Nanobody design against a Segatella copri Sel1 repeat protein

The target is a Sel1 repeat family protein from Segatella copri, possibly a single domain of it.

Target sequence: MKKERETANKYRQQALEGDLMAMNNMGVCYAQGIGVVEDHVMAFQWYMKAAELGDIYACYNVAECYYQGDGVEQDFERALHWYLIAAEKGDVQSQVNAANAFYLGQGTKEDHVKAHQWWLKAAQGGHLQSHSPRI

Starting nanobody (VHH): QVQLVESGGGLVRTGGSLRLSCAASGSISRYKSYKWYRQAPGLQREWIATIVSSGNTVYASSVEGRFTGSRENEETVYLYLNNLEPEDTAVYYCEVRIRGESESYWGQGTQVTVSS

Modelled complex:
């Protein structure tokens, strides 16, 4: 409890100073109840602040919020919009999720060509970079 | 319903490194988050890190800069422990929550022992 509160307070101060990673991390704290009372609406609002400023993790998190209806009304079209922003920035999971959306017609017209193009990009992105080797 | 196994603990000298693993049944996408805790003898369990589905990790101040959470595949979440100190000696636990549920699931823990 005390250590979680210290972490949340630090991120809040850093976020107020304009740190994008700290803004996204405040969203995580609210989503998980780390040092604050769990609040998915507050989590979404913090993620959105960071996402609008270009944080890749936050773009993915906003997309997930829209996809799940978590802290915001479910909206597959807006979820795909934010997955595509993260996918263009190289986020592999967002590339997979965008591909799935095109394949299933979730928030978009079904488009198997685009789906396969994004799955291919995700497979190539798995070659390029990680904290550990993978292919 | 959830099977969860931590592994990767061991005996290491001060300044050494270890990689802890948390393997919970099903894919990582099943879970809202993976939380790491530790408990030293005679002390209360303390939170040290939370790894979320995006791969983003938040840390307690005592381990920030030395410990790194990672999602490297669809099955296992890792915690890299670097620059270990004797004060890091503890049993390390992973806690998961299934998406849409409030109940927590815990493993049996993995022992980390740091000698001088």
């Amino acid at each position: 409890m005390k250590k979680e509160r210290e972490t949340a307070n630090k991120y809040r101060q850093q976020a107020l100073e304009g740190d994008l990673m700290a803004m996204n991390n405040m969203g995580v704290c609210y989503a998980q109840g780390i040092g604050v009372v769990e609040d998915h609406v507050m989590a979404f609002q913090w993620y959105m602040k960071a996402a609008e400023l270009g944080d890749i993790y936050a773009c993915y998190n906003v997309a997930e919020c829209y996809y799940q209806g978590d802290g915001v009304e479910q909206d597959f079209e807006r979820a795909l919009h934010w997955y595509l922003i993260a996918a263009e920035k190289g986020d592999v999971q967002s590339q997979v999720n965008a591909a799935n959306a095109f394949y299933l017609g979730q928030g978009t017209k079904e488009d198997h060509v685009k789906a396969h193009q994004w799955w291919l990009k995700a497979a190539q992105g798995g070659h390029l970079q990680s904290h550990s080797p993978r292919i | 319903q959830v099977q969860l196994v931590e592994s990767g603990g061991g005996l290491v000298r001060t300044g050494g490194s270890l990689r802890l693993s948390c393997a919970a049944s099903g894919s990582i996408s099943r879970y809202k988050s993976y939380k790491w805790y530790r408990q030293a003898p005679g002390l209360q369990r303390e939170w040290i890190a939370t790894i979320v589905s995006s791969g983003n990790t938040v840390y307690a101040s005592s381990v920030e800069g030395r410990f790194t959470g990672s999602r490297e595949n669809e099955e296992t979440v890792y915690l890299y422990l670097n620059n270990l100190e004797p004060e890091d000696t503890a049993v390390y636990y992973c806690e998961v929550r299934i998406r849409g549920e409030s109940e927590s699931y815990w493993g049996q823990g993995t022992q980390v022992t740091v000698s001088s």

The site is mostly helical. The starting nanobody lays CDR2 across target Y11, N24, N25, V28, Y57 and Y60, reaches target Q32 and E38 with CDR1, and sets framework W47 against target K3, E4, T7 and I34. Residues are numbered sequentially along each chain, not by an antibody scheme.

All structures and effects here are computed predictions, and real binding may differ. Each design is made from and compared with the parent sequence, the best one so far. Residues belong to the binder unless marked as the target's.

Design 1. S33D/R97M changes a CDR1 serine that hydrogen bonds to target Q32 and a CDR3 arginine that forms a salt bridge with target E38. The modelled interface deteriorates, and no reliable pose emerges. Methionine cannot keep the salt bridge, and aspartate adds negative charge near an acidic residue, so either could be responsible.

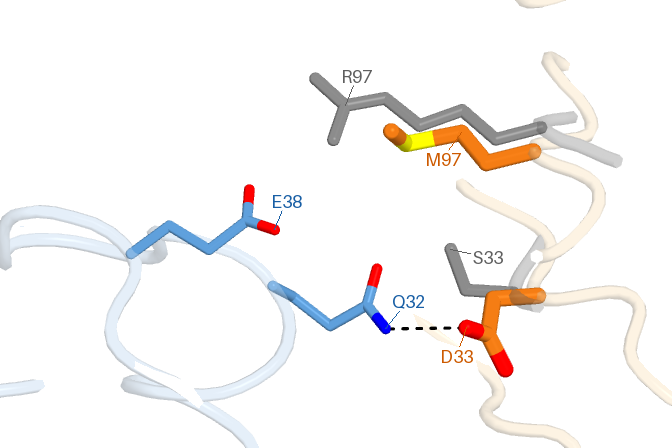
S33D/R97M with target Q32 and E38; close-ups show old side chains in gray, new ones in orange and target residues in blue. Here and below, any dashes link polar atoms that lie close in one sampled model; the text follows the consensus of the predictions, so the two can differ.

Design 2. K32Q/V52A/S54Q replaces a CDR1 lysine that contacts target A31, Q32 and E38, and CDR2 residues resting on target Q32 and Y60, respectively. The predicted loss is large, leaving the binder's placement uncertain. Lost charge, reduced packing at 52 and added bulk at 54 may all contribute.

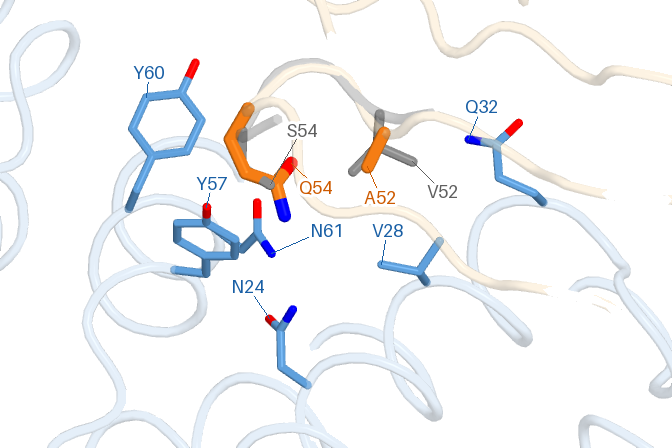
V52A and S54Q with target N24, V28, Q32, Y57, Y60 and N61.

Design 3. G100Y puts an aromatic ring on a CDR3 glycine that has no steady contact with the target. The modelled interaction gets stronger, and this becomes the parent sequence. Y100 only grazes target Q68 and D70, but Y31 now packs against target Q68 and R99 against target H40. The benefit may come from repositioned loops, and it arrives despite losing the salt bridges from K32 to target E38 and from E46 to target K3.

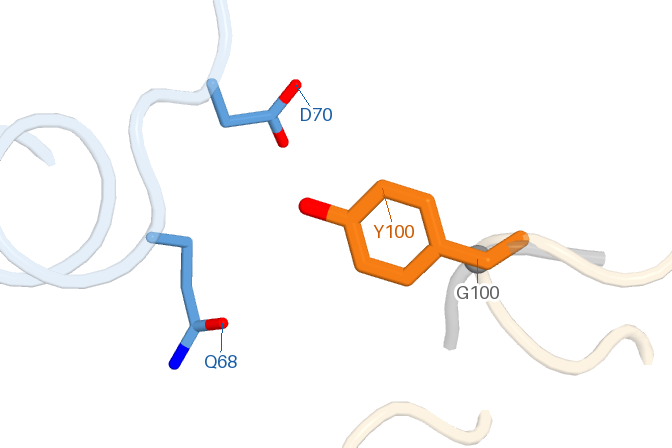
G100Y with target Q68 and D70.

Design 4. V52I/N56Q lengthens two CDR2 side chains. V52 lies against target Q32, while N56 hydrogen bonds to target N24 and N25 and rests on target Y57. The result is a predicted gain, and both mutations are carried forward. I52 reaches target V28 as well as Q32, plausibly filling a hydrophobic gap. Q56 exchanges target N25 for N61 as a hydrogen bond partner. The separate contributions are unknown.

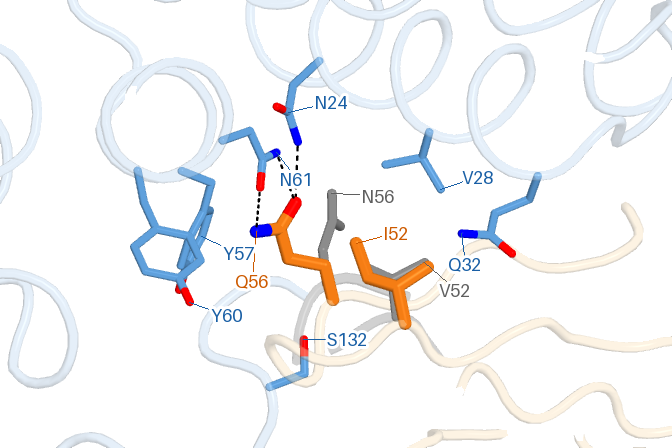
V52I/N56Q with target N24, V28, Q32, Y57, Y60, N61 and S132.

Design 5. Y31M/V58M alters a CDR1 tyrosine that packs against and hydrogen bonds to target Q68, and a CDR2 valine seated on target Y11, N25 and V28. The modelled interaction gets much weaker. M31 keeps the packing without the hydrogen bond, and M58 spreads to target T7, C29 and I34. Touching more need not mean fitting better: a long, flexible chain may suit this spot less than valine does, though Y31M could also explain the loss.

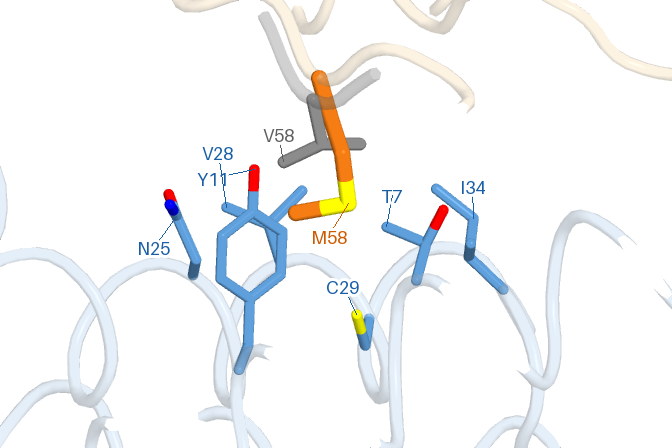
V58M with target T7, Y11, N25, V28, C29 and I34.

Design 6. S54G/Q56N/S102D removes the side chain lying on target Y60, restores asparagine where Q56 bonds to target N24 and N61, and changes a CDR3 serine with no steady target contact. The modelled interface improves, giving a new parent sequence. N56 hydrogen bonds to target N24, N25 and N61 together, G54 only brushes target Y57 and Y60, and D102 makes no lasting contact. S53 gains a hydrogen bond to target Y60, and R30 packs against target Y67 and bonds to target Y83, although Y31 loses its hydrogen bond to target Q68. Glycine may let CDR2 settle more closely, but no mutation can be credited alone.

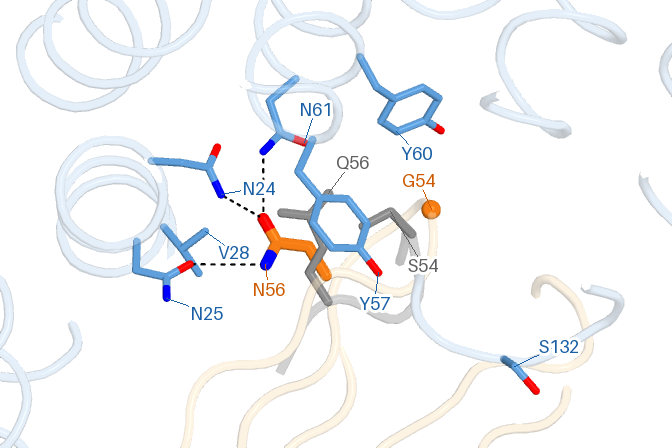
S54G and Q56N with target N24, N25, V28, Y57, Y60, N61 and S132.

Design 7. S53K replaces the CDR2 serine that hydrogen bonds to target Y60. This brings a predicted loss. K53 merely skims target Y60, N61, E64 and Q68, while R30 loses its salt bridge with target E64 and its contacts with target Y67 and Y83. The long cation probably competes with R30 for the same patch.

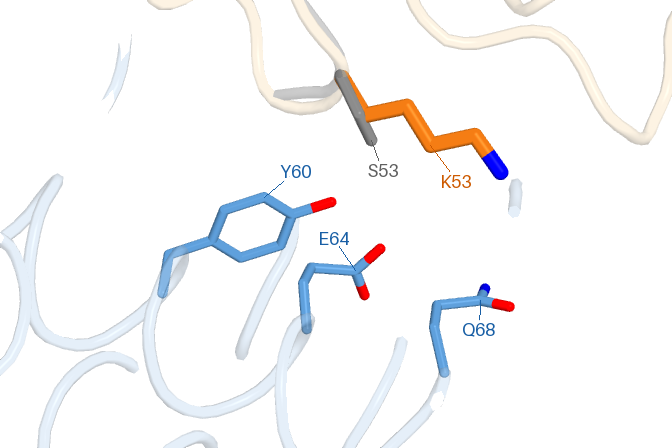
S53K with target Y60, E64 and Q68.

Design 8. G54Y/Y59L changes the glycine beside target Y57 and Y60 and a CDR2 tyrosine whose backbone hydrogen bonds to target T7. The modelled interface deteriorates sharply, with no dependable pose. A ring at 54 may crowd the loop, or leucine may fail to give the support that Y59 does.

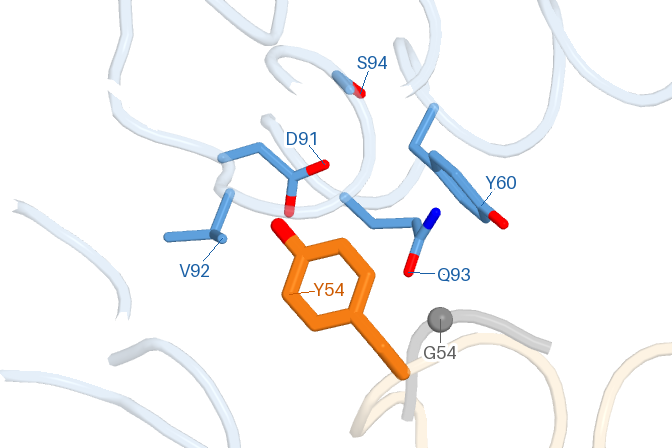
G54Y, laid onto the parent's pose, with target Y60, D91, V92, Q93 and S94.

Design 9. G55F/R97Y puts aromatic rings in place of a CDR2 glycine lightly touching target Y57 and the arginine paired with target E38. A large predicted loss follows, and the binder cannot be placed with confidence. Phenylalanine may not fit the turn, and tyrosine cannot supply the positive charge.

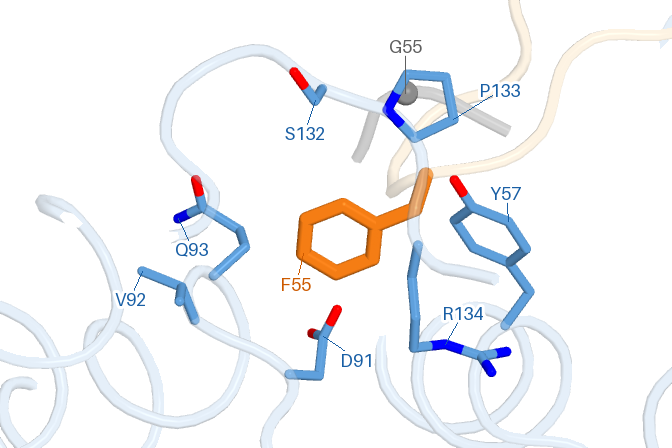
G55F, laid onto the parent's pose, with target Y57, D91, V92, Q93, S132, P133 and R134.

Design 10. Y59H puts a smaller, more polar ring on the residue whose backbone bonds to target T7. The modelled interaction becomes far weaker. The pose shifts, H59 has only glancing contact with target T7 and Y11, and R30 lets go of target E64, Y67 and Y83. New salt bridges from E46 to target K3 and from R99 to target E64 do not compensate. The tyrosine side chain may help set the binder's orientation.

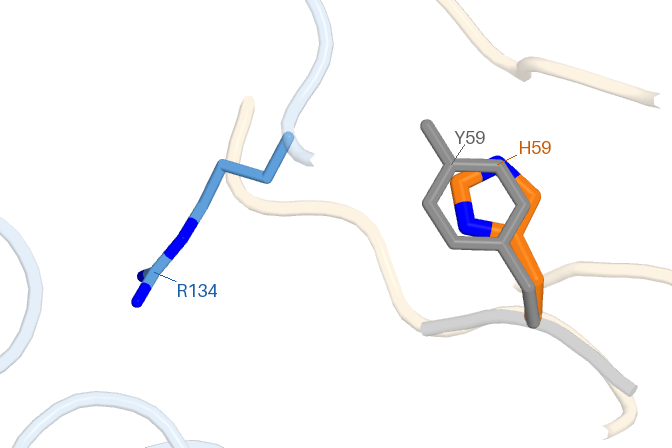
Y59H with target R134.

Design 11. K35L/N56L/Y100N changes the lysine bonded to the backbone of target Q32, the asparagine bonded to target N24, N25 and N61, and the tyrosine skirting target Q68, G69 and D70. The modelled interface deteriorates greatly, and no convincing pose remains. Leucine side chains cannot form those hydrogen bonds, a likely cost, and the helpful Y100 is removed at the same time.

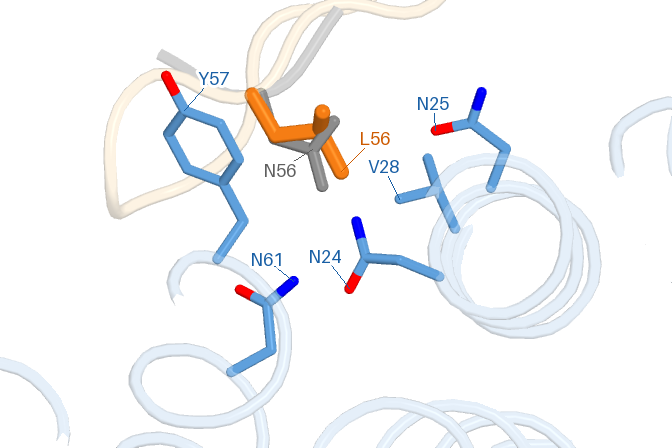
N56L with target N24, N25, V28, Y57 and N61.

Design 12. Y31F removes only the hydroxyl from the ring packed against target Q68. The predicted loss is large. F31 has no steady target contact, R99 trades its hydrogen bond with target H40 for one with target Q68, and the bonds from K35 to target Q32 and from N56 to target N61 disappear. Y31 has no hydrogen bond to the target in the parent sequence, so its contacts do not explain why the hydroxyl matters.

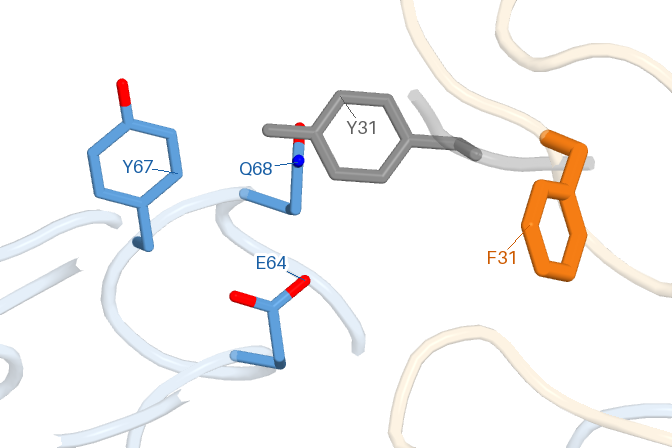
Y31F with target E64, Y67 and Q68.

Design 13. Y59R places a long, positive side chain at the backbone contact with target T7. The modelled interaction gets much weaker. The backbone bond survives and Y100 engages target Q68, but R30 again loses target E64, Y67 and Y83. As with histidine, this suggests that the tyrosine supports the wider pose.

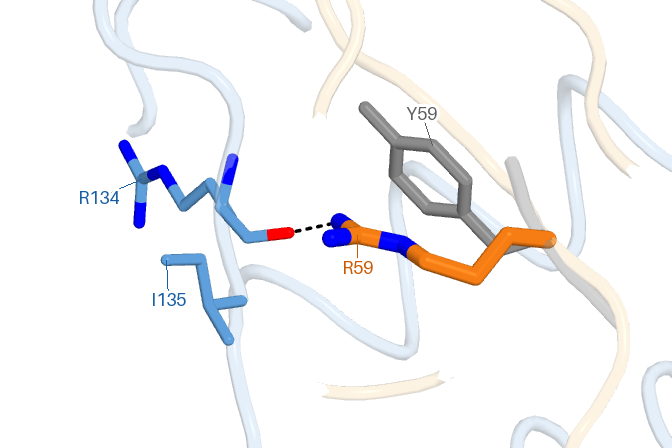
Y59R with target R134 and I135.

Design 14. Y59E/R97Y makes the residue bonded to target T7 acidic and replaces the arginine paired with target E38. The outcome is a large predicted loss, without a trustworthy pose. Either the missing ring at 59 or the missing charge at 97 could account for it.

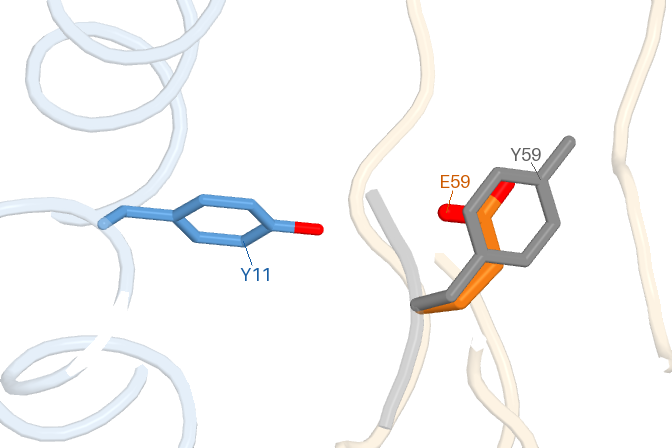
Y59E with target Y11.

Design 15. T50V/G55K/R97L changes a CDR2 threonine packed against target I34, the glycine near target Y57 and the arginine bridging to target E38. The modelled interface deteriorates markedly. In a shifted pose, V50 lies on target V28 and Q32, K55 hardly reaches target Y57, and L97 grazes target Q32. K32 pairs with target D70, but R30 loses target E64, Y67 and Y83. The broken salt bridge at 97 is one plausible cause.

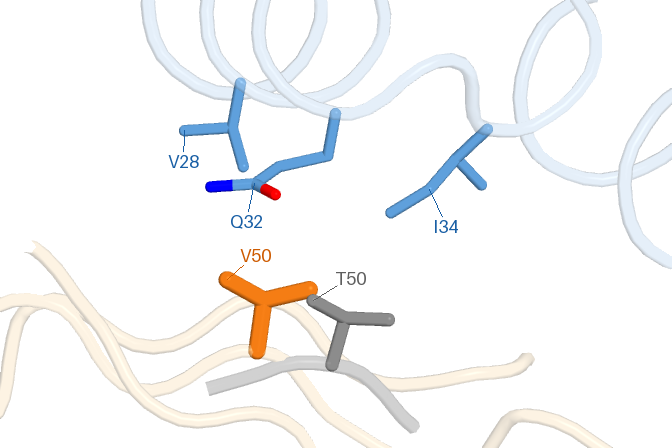
T50V with target V28, Q32 and I34.

The best sequence overall is design 6, which differs from the start by V52I/S54G/G100Y/S102D. Its modelled interface is far better than the starting one and is predicted with confidence.

Final sequence: QVQLVESGGGLVRTGGSLRLSCAASGSISRYKSYKWYRQAPGLQREWIATIISGGNTVYASSVEGRFTGSRENEETVYLYLNNLEPEDTAVYYCEVRIRYEDESYWGQGTQVTVSS

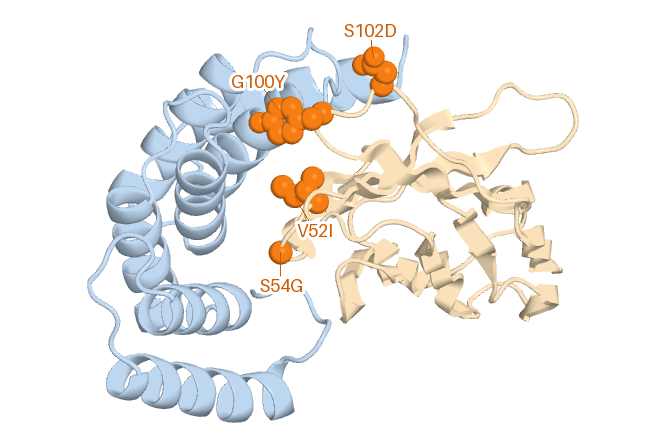
The whole final complex, with the target in pale blue, the binder in pale orange and side chains that differ from the start as orange spheres.

The predictions favor a snug CDR2, with branched hydrophobic I52 and V58 around target V28, a short amide at 56 among target N24, N25 and N61, and a small hydroxyl at 53 for target Y60. Beside these, W47 and T50 cover target I34, and polar S33 and K35 bond to target Q32. Arginines suit the acidic parts of the site: R30 for target E64, R97 for target E38 and R99 for target D70. Tyrosine is preferred at 31, 59 and 100.

The predictions disfavor replacing Y31 or Y59, even with similar rings, and placing lysine at 53. Several losing designs release R30 from target E64, Y67 and Y83, so that contact appears worth protecting. Bulk at 54 or 55, methionine at 58, leucine at 35 or 56 and removal of R97 also look best avoided, although these occur only alongside other mutations.